# A minibinder against a Streptomyces class I SAM-dependent methyltransferase

Target sequence: MPSTSARTGWHRPDSRTLVDFGCGTGRDLEILAKRFECIGVDLQPGMVDYAHQARPELDIRTGDMRSARLGSRMDVVTCMGNSLAYVHDNEAISQVFATFAAHARPGALLVLCSPVTPITRTEPTTATVDTPTGPATVTIRHTWNLRTQINTMLRHWMLPSGDEARDEIRRRVLFPRELERYAEGAGFEVLDMLDGTGTGLIGPTAYTVARYIRR

Starting binder: MSAEEIIKIILKAREFRVENLADHLKEIGEALKEQGATEKEALKMLLELMYNYGDDDVDFSELSEIWKAFS

Co-folded model of the target and the binder:
């Protein structure tokens, strides 16, 4: 494990407030709110509505991480669940990092979960899902566009009724050095990149840890 | 609270989300049904959650839990 003792100068002794951008249903916030005063922001009103029903004590708001301005600066800024990956173009990604900076106090910690390598395997994978009326299948393929750095998951559902559905999910992959440049451009210093268990063996996703340094 | 402690708390929240994915998917399915979501809308949400939550490691066998909300 990379030595975190080399990071002793980046902690805040009284860190109390946290904002989570792309908070979805507020599941991470359920845990985080035990230690922090939290605000969650999510673009999808349906996610926010669910969160209010399931977790009425949480402060969760509808907002777009490209432009949201809550009027306060926080000790911790998070963006979890690969939510950044739904922002595809370079200017919009810069706007998201500007939003993180606008909500960060000097010395605030940014923790960002994002895909940092693509899935380039092209062989389809099929899985079966049990339903009350019989098995449904889903077939999944991945494509990678090197020029745009968009990783597309193509899905084909076959329902027990014989109905079919097709859709796609497009995720922007930012390689580690690109993440550093976006973060630095918004006034953050990247301190580390970790996997989900806290080691430096990152990929295909990474938790980027950065400190806000006023410009 | 140190940055190391903050990072541990954040990664703990992620661990909790992943370990309890089936229960979470069931809650979402029930909420979607109550809001009038179609079967196709629910499946779309389920797949997006799986793609985003599990760092591509989510077991598809968990999908059946969300489907129970539509029985």
């Amino acid at each position: 494990m990379p030595s975190t003792s080399a990071r002793t100068g980046w902690h805040r002794p009284d860190s109390r407030t946290l904002v989570d951008f792309g908070c979805g249903t507020g599941r991470d916030l359920e845990i985080l709110a035990k230690r922090f005063e939290c605000i969650g922001v999510d673009l999808q009103p349906g996610m926010v509505d669910y969160a209010h029903q399931a977790r009425p004590e949480l402060d969760i708001r509808t907002g777009d991480m490209r432009s949201a301005r809550l009027g306060s600066r926080m000790d911790v800024v998070t963006c979890m669940g690969n939510s950044l990956a739904y922002v595809h173009d370079n200017e919009a990604i810069s706007q998201v990092f500007a939003t993180f900076a606008a909500h960060a106090r000097p010395g605030a910690l940014l923790v960002l979960c994002s895909p940092v390598t693509p899935i380039t395997r092209t062989e389809p994978t099929t899985a079966t899902v049990d339903t009350p009326t019989g098995p449904a299948t889903v077939t999944i393929r991945h494509t990678w566009n090197l020029r745009t750095q968009i990783n597309t998951m193509l899905r084909h559902w076959m329902l027990p009724s014989g109905d079919e559905a097709r859709d796609e999910i497009r995720r922007r992959v930012l390689f580690p050095r690109e993440l550093e440049r976006y973060a630095e451009g918004a006034g953050f210093e990247v301190l580390d990149m970790l996997d989900g268990t806290g080691t430096g063996l990152i990929g295909p996703t990474a938790y980027t840890v950065a400190r806000y340094i006023r410009r | 609270m140190s940055a190391e402690e903050i990072i541990k708390i954040i990664l703990k929240a992620r661990e909790f989300r992943v370990e309890n994915l089936a229960d979470h998917l069931k809650e979402i399915g029930e909420a979607l049904k109550e809001q009038g979501a179609t079967e196709k809308e629910a499946l779309k949400m389920l797949l997006e959650l799986m793609y985003n939550y599990g760092d591509d490691d989510v077991d598809f066998s968990e999908l059946s839990e969300i489907w129970k909300a539509f029985s």

All structures and binding outcomes here were computed, and none was measured.

## The second helix and its neighbours

Round 1 mutated the binder's glutamate 48 to glutamine, at a second-helix position with no steady target contact. Predicted binding was essentially unchanged. Gln48 packed on the target's Ile169, apparently to little effect, and the starting sequence remained the working design.

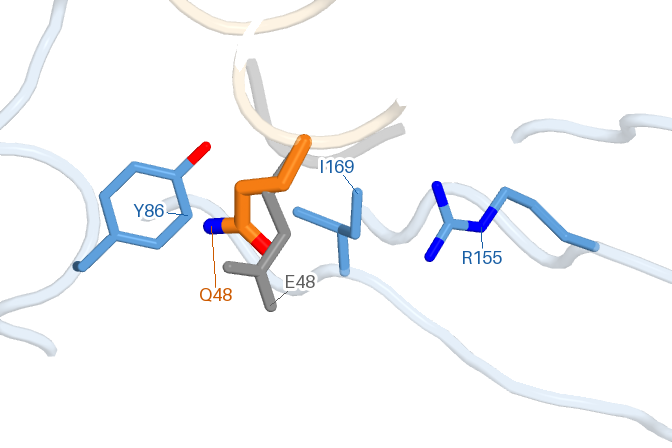
Glutamate 48 to glutamine near target Tyr86, Arg155 and Ile169, with the old side chain gray, the new one orange and the target blue. Each close-up shows one of several predicted models, with close polar atoms joined by dashes; the text goes by what most predictions agree on, which may be fewer bonds.

Round 2 combined isoleucine 9 to tyrosine, arginine 14 to tyrosine and lysine 44 to leucine. In the first helix, Ile9 had packed on target Arg35 and Phe36, and Arg14 had hydrogen-bonded to target Tyr207; Lys44 had no steady partner. With these in place, modelled binding was weaker. Tyr9 and Leu44 added contacts, while Tyr14 packed on target Met80 and Tyr207 without the hydrogen bond. The added packing may not have made up for losing the arginine.

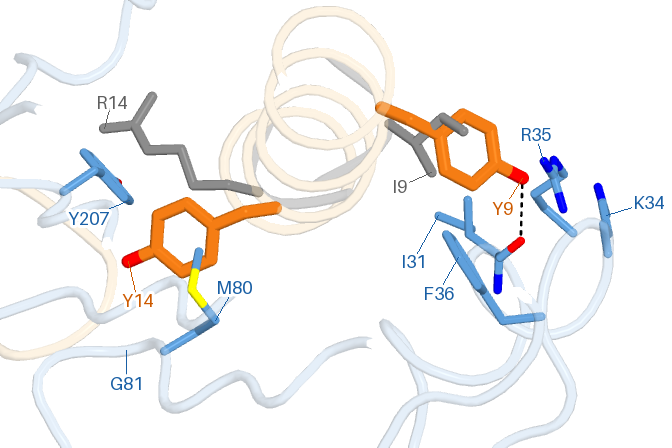
Isoleucine 9 and arginine 14 to tyrosine, with target Ile31, Arg35, Phe36, Met80 and Tyr207.

Round 3 changed lysine 40 to isoleucine, where the lysine had only grazed target Glu164. The prediction improved, and this became the working design. Ile40 packed on target Trp157 and Leu159, hydrophobic strand residues that probably suited a branched, nonpolar side chain better than a flexible, charged one.

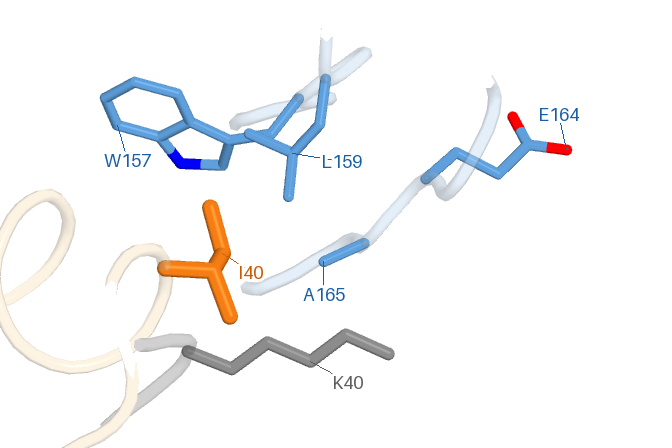
Lysine 40 to isoleucine beside target Trp157, Leu159, Glu164 and Ala165.

Round 4 brought isoleucine 10 to alanine, isoleucine 28 to valine and asparagine 52 to isoleucine. Ile10 had packed on target Thr78, Met80 and Val111, Ile28 had brushed Thr25, and Asn52 had hydrogen-bonded to Tyr86 and Arg171. The result was a far worse predicted binder. Ala10 reached only Val111, and Ile52 could not make the side-chain hydrogen bonds; either loss could have been responsible.

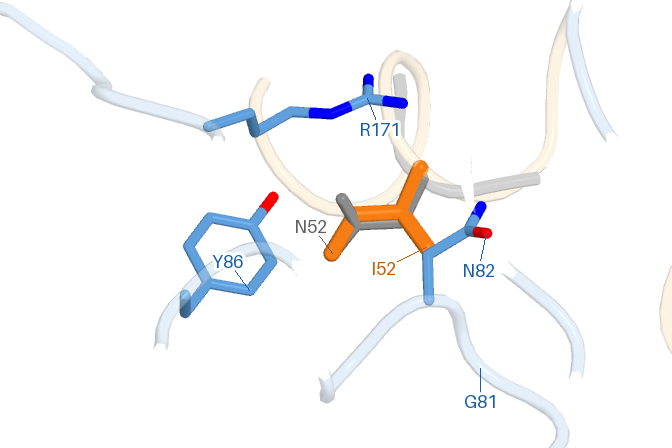
Asparagine 52 to isoleucine among target Gly81, Asn82, Tyr86 and Arg171.

## The target's strands and the helix carrying Tyr50

Round 5 made phenylalanine 16 to leucine, leucine 47 to proline and phenylalanine 60 to leucine. The old residues had rested, respectively, on target Ile31, on Arg155 and Trp157, and on Ala127, Val138 and Ile140. Computed binding fell. Leu16 kept its contact, Leu60 lost Val138, and Pro47 traded its partners for Ile169. Proline tends to distort helices, making it a plausible but unproven cause.

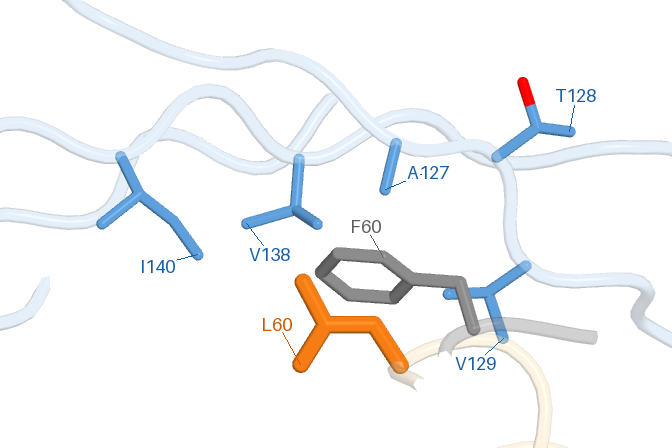
Phenylalanine 60 to leucine against target Ala127, Val129, Val138 and Ile140.

Round 6 tried glutamate 27 to aspartate, glutamate 39 to glutamine and aspartate 56 to glutamate. Glu27 had engaged target Tyr50 and Arg55, Glu39 had hydrogen-bonded to Thr131, and Asp56 had no steady contact. Binding was expected to be about the same, and the working design stood. Asp27 and Gln39 lost their hold, while Glu56 formed a salt bridge with target Arg171, so gain and loss may have cancelled.

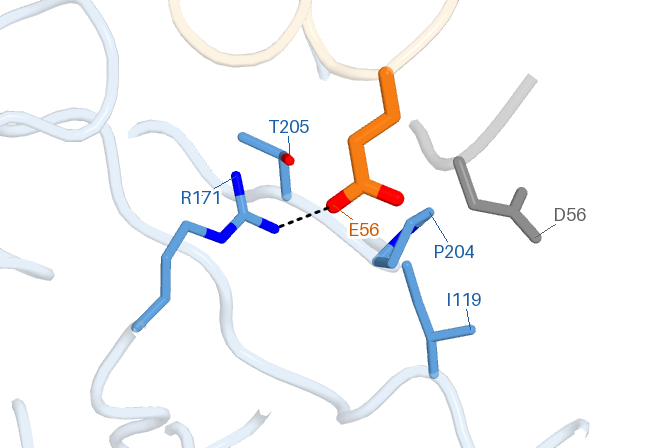
Aspartate 56 to glutamate near target Ile119, Arg171, Pro204 and Thr205, with the old binder laid onto the new pose.

Round 7 changed tyrosine 51 to aspartate. The tyrosine had packed across target Ile119, Met153, Ile169 and Arg171. The prediction was a step backward. Asp51 retained only Met153, and a short, charged side chain was probably a poor cover for this largely nonpolar patch.

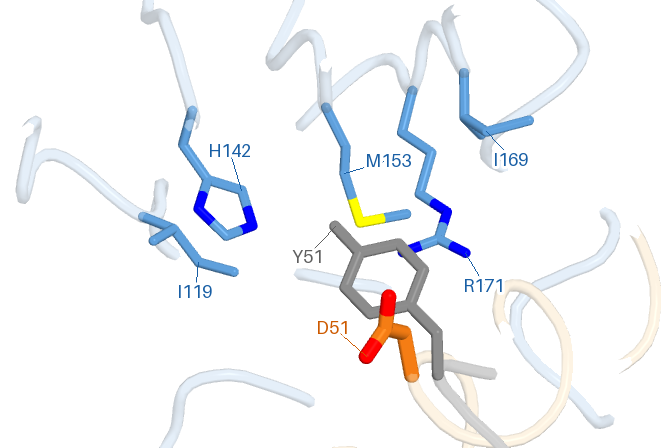
Tyrosine 51 to aspartate among target Ile119, His142, Met153, Ile169 and Arg171.

Round 8 paired glutamate 30 to lysine with alanine 31 to methionine. Glu30 had no steady contact, and Ala31 had packed on target Tyr50. The pair made for a better modelled binder, and both were carried forward. Lys30 still had no partner and Met31 still met Tyr50, while elsewhere the binder's Glu48 gained packing on target Tyr86. Methionine may have covered the Tyr50 ring more fully, but the contacts did not clearly explain the gain.

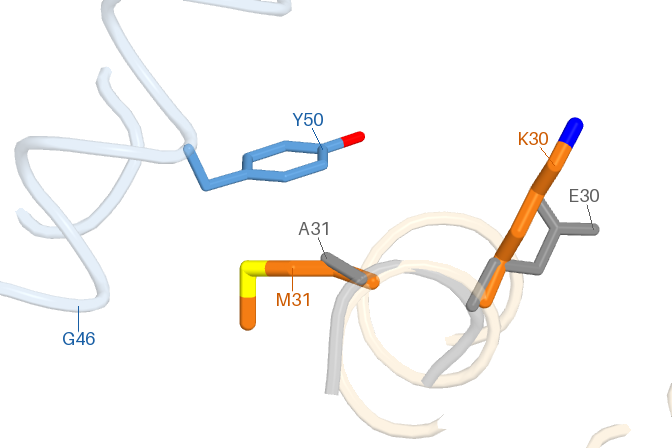
Alanine 31 to methionine and glutamate 30 to lysine, with target Gly46 and Tyr50.

## Charged patches around target Asp28, Asp167 and Arg171

Round 9 introduced arginine 14 to glutamate, glutamate 27 to glutamine and lysine 44 to methionine. Arg14 had contacted target Gly196 and Tyr207, Glu27 had formed salt bridges with Arg27 and Arg55, and Lys44 had by now paired with Asp167. Predicted binding dropped sharply. Glu14 sat close to the like-charged target Asp28, and neutral Gln27 and Met44 gave up the salt bridges, so poorer charge matching was the likely cause.

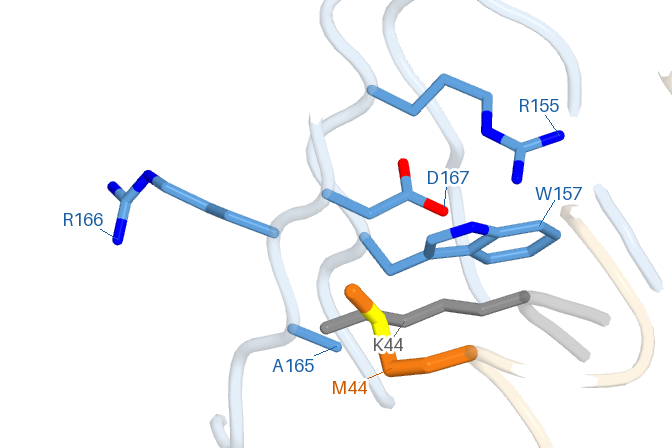
Lysine 44 to methionine beside target Arg155, Trp157, Ala165 and Asp167.

Round 10 made alanine 13 to valine, histidine 24 to arginine and lysine 44 to glutamine. Ala13 had packed on target Ile31 and Leu32, His24 on Arg27, and Lys44 on Arg155, Trp157 and Asp167. Computed binding was stronger, and all three entered the working design. Val13 additionally reached target Asp28, and Arg24 formed a salt bridge with it despite lying near Arg27. Gln44 held Asp167 through a hydrogen bond. Fuller packing and the new charge pair may both have helped, though neither was isolated.

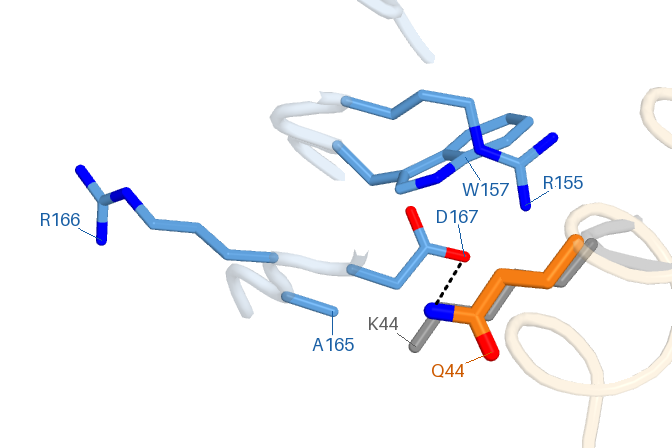
Lysine 44 to glutamine beside target Arg155, Trp157, Ala165 and Asp167.

Round 11 combined aspartate 23 to glutamate, glutamate 27 to aspartate and asparagine 52 to aspartate. Asp23 had skimmed target Arg27, Glu27 had engaged Thr25, Arg27, Tyr50 and Arg55, and Asn52 had bonded to Asn82, Tyr86 and Arg171. The models showed a large regression. Glu23 stayed peripheral and Asp52 formed a salt bridge with Arg171, but Asp27 lost target Thr25 and Arg27, perhaps for lack of reach.

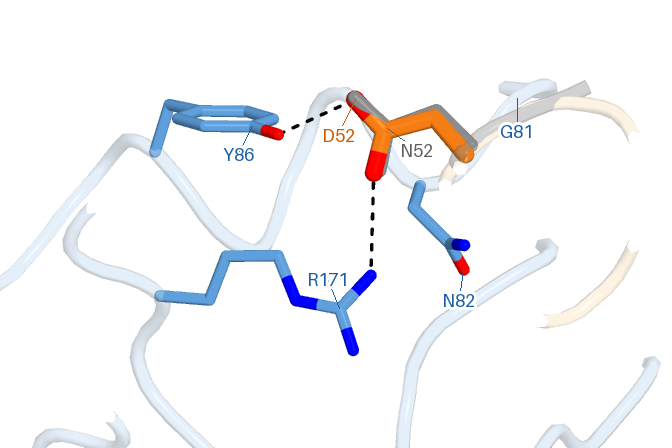
Asparagine 52 to aspartate among target Gly81, Asn82, Tyr86 and Arg171.

Round 12 tested arginine 14 to tyrosine alone. The arginine had been packing on target Gly196 and Tyr207. The mutation gave a far worse predicted binder. Tyr14 instead hydrogen-bonded to target Asp20 and packed on Asp28 and Met80, and the binder's Arg17 lost its hydrogen bond to Tyr207. This acidic neighbourhood probably favored a flexible, positive side chain, which would also fit the glutamate in round 9.

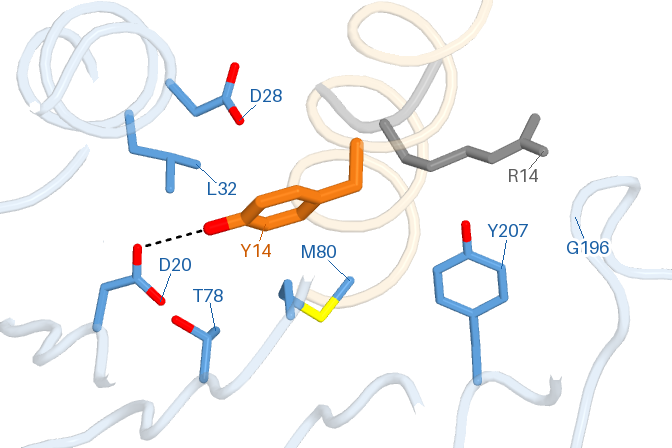
Arginine 14 to tyrosine, with target Asp20, Asp28, Met80, Gly196 and Tyr207.

Round 13 made glutamate 27 to arginine, asparagine 52 to serine and aspartate 56 to glutamine. Glu27 had paired with target Arg27 and Arg55, Asn52 had bonded to Tyr86 and Arg171, and Asp56 now had a salt bridge to Arg171. Modelled binding was much reduced. The binder's new Arg27 faced the like charge of target Arg55, while Ser52 and Gln56 made only glancing contact. Disrupting both basic patches together probably accounted for the drop.

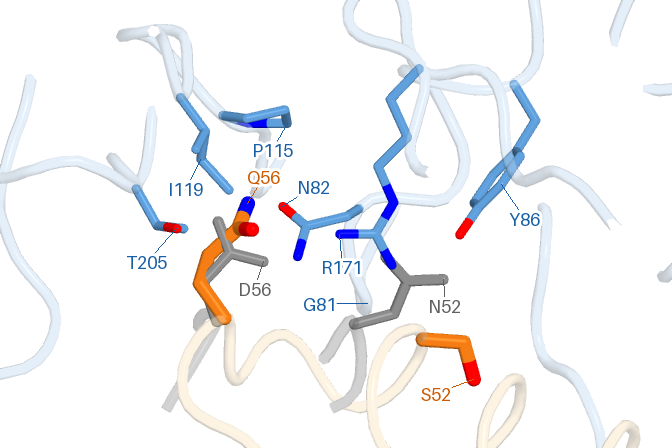
Aspartate 56 to glutamine and asparagine 52 to serine near target Asn82, Tyr86, Arg171 and Thr205.

Round 14 tried isoleucine 7 to valine, asparagine 52 to aspartate and phenylalanine 60 to tyrosine. Ile7 had packed on target Val209, Asn52 had bonded to Tyr86 and Arg171, and Phe60 had lain on Ala127 and Ile140. Predicted binding was about level with the working design, which was kept. Val7 and Tyr60 held the same partners, and Asp52 kept Tyr86 while pairing with Arg171, so these conservative swaps seemed to preserve what mattered.

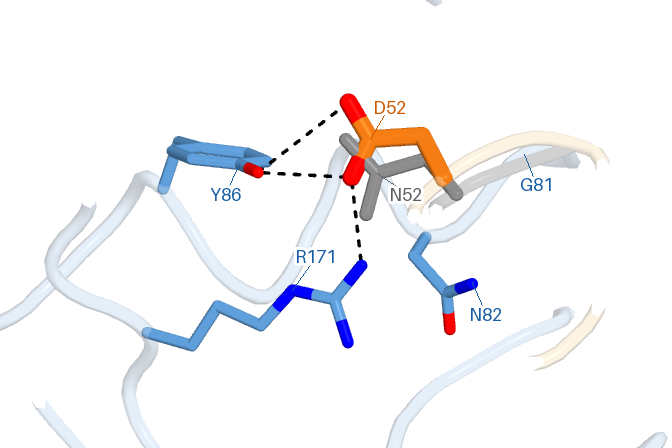
Asparagine 52 to aspartate, with target Gly81, Asn82, Tyr86 and Arg171.

Round 15 paired aspartate 23 to glutamate with asparagine 52 to aspartate. Asp23 had only brushed target Arg27, and Asn52 had its bonds to Tyr86 and Arg171. The prediction showed no real change, and neither was adopted, although Glu23 and Asp52 each formed a salt bridge with the neighbouring arginine. Round 11 had differed only by Asp27, which implicated that shortening in this background. Round 6 had tolerated it, so its cost apparently depended on context.

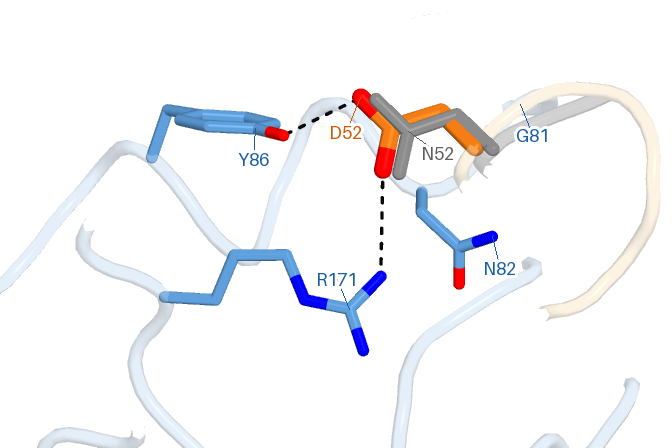
Asparagine 52 to aspartate beside target Asn82, Tyr86 and Arg171.

## The first helix against the target's sheet

Round 16 brought alanine 3 to phenylalanine, arginine 14 to tyrosine and arginine 17 to histidine. Ala3 had touched target Leu109, Arg14 had packed on Gly196 and Tyr207, and Arg17 had linked Asp28 and Tyr207. This made for a much worse computed binder. Phe3 added target Leu191 and Arg211, Tyr14 again turned toward Asp20, and His17 lost the salt bridge and hydrogen bond. Tyr14 alone had caused a large drop, so the other two could not be judged.

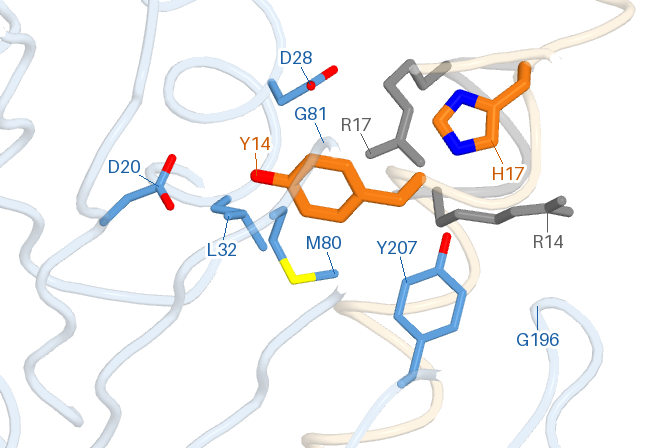
Arginine 14 to tyrosine and arginine 17 to histidine, with target Asp20, Asp28, Met80 and Tyr207.

Round 17 made isoleucine 6 to glutamine, valine 13 to alanine and phenylalanine 60 to glutamate. Ile6 had packed on target Val76 and Leu109, Val13 on Asp28, Ile31 and Leu32, and Phe60 on Ala127 and Ile140. Binding was predicted to be far weaker. Gln6 only grazed its partners, Ala13 lost Asp28, and Glu60 lost Ile140. Each mutation removed hydrophobic bulk from the interface, the likely shared cause.

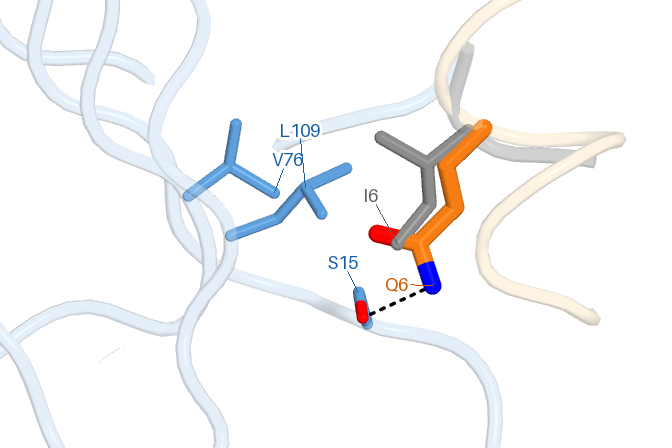
Isoleucine 6 to glutamine near target Ser15, Val76 and Leu109.

## The interface as a whole

The best design was the one from round 10, carrying Val13, Arg24, Lys30, Met31, Ile40 and Gln44. It was predicted to bind far better than the start, with a confidently modelled interface.

Final binder: MSAEEIIKIILKVREFRVENLADRLKEIGKMLKEQGATEIEALQMLLELMYNYGDDDVDFSELSEIWKAFS

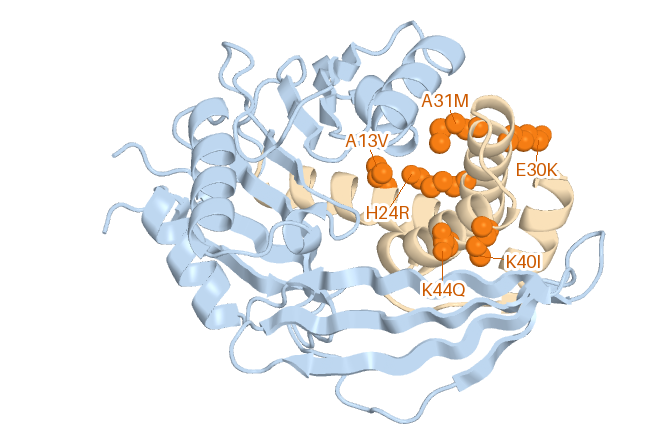
The final complex, with the target pale blue, the binder pale orange and side chains that differ from the start as orange spheres.

The clearest evidence came from single mutations. The predictions favored a hydrophobic residue at binder position 40 against target Trp157 and Leu159, tyrosine over aspartate at 51 near Met153, and arginine over tyrosine at 14 beside Gly196 and Tyr207.

The rest was inferred from combined mutations. The models favored nonpolar side chains at binder positions 6, 10 and 13 against the target's sheet and the helix carrying Ile31, leucine at 47 against Trp157, and an aromatic ring at 60 against Ala127 and Ile140. Methionine suited position 31 beside target Tyr50. Among the polar contacts, they favored arginines at 17 and 24 toward target Asp28, glutamate at 27 toward Arg27 and Arg55, and glutamine at 44 toward Asp167. Around target Tyr86 and Arg171, asparagine or aspartate served at 52, with an acid at 56.

The predictions argued against shrinking the hydrophobic anchors or making them polar, putting proline in the second helix, and reversing the charge at 14 or 27. Extra contacts, even salt bridges, did not by themselves guarantee better predicted binding.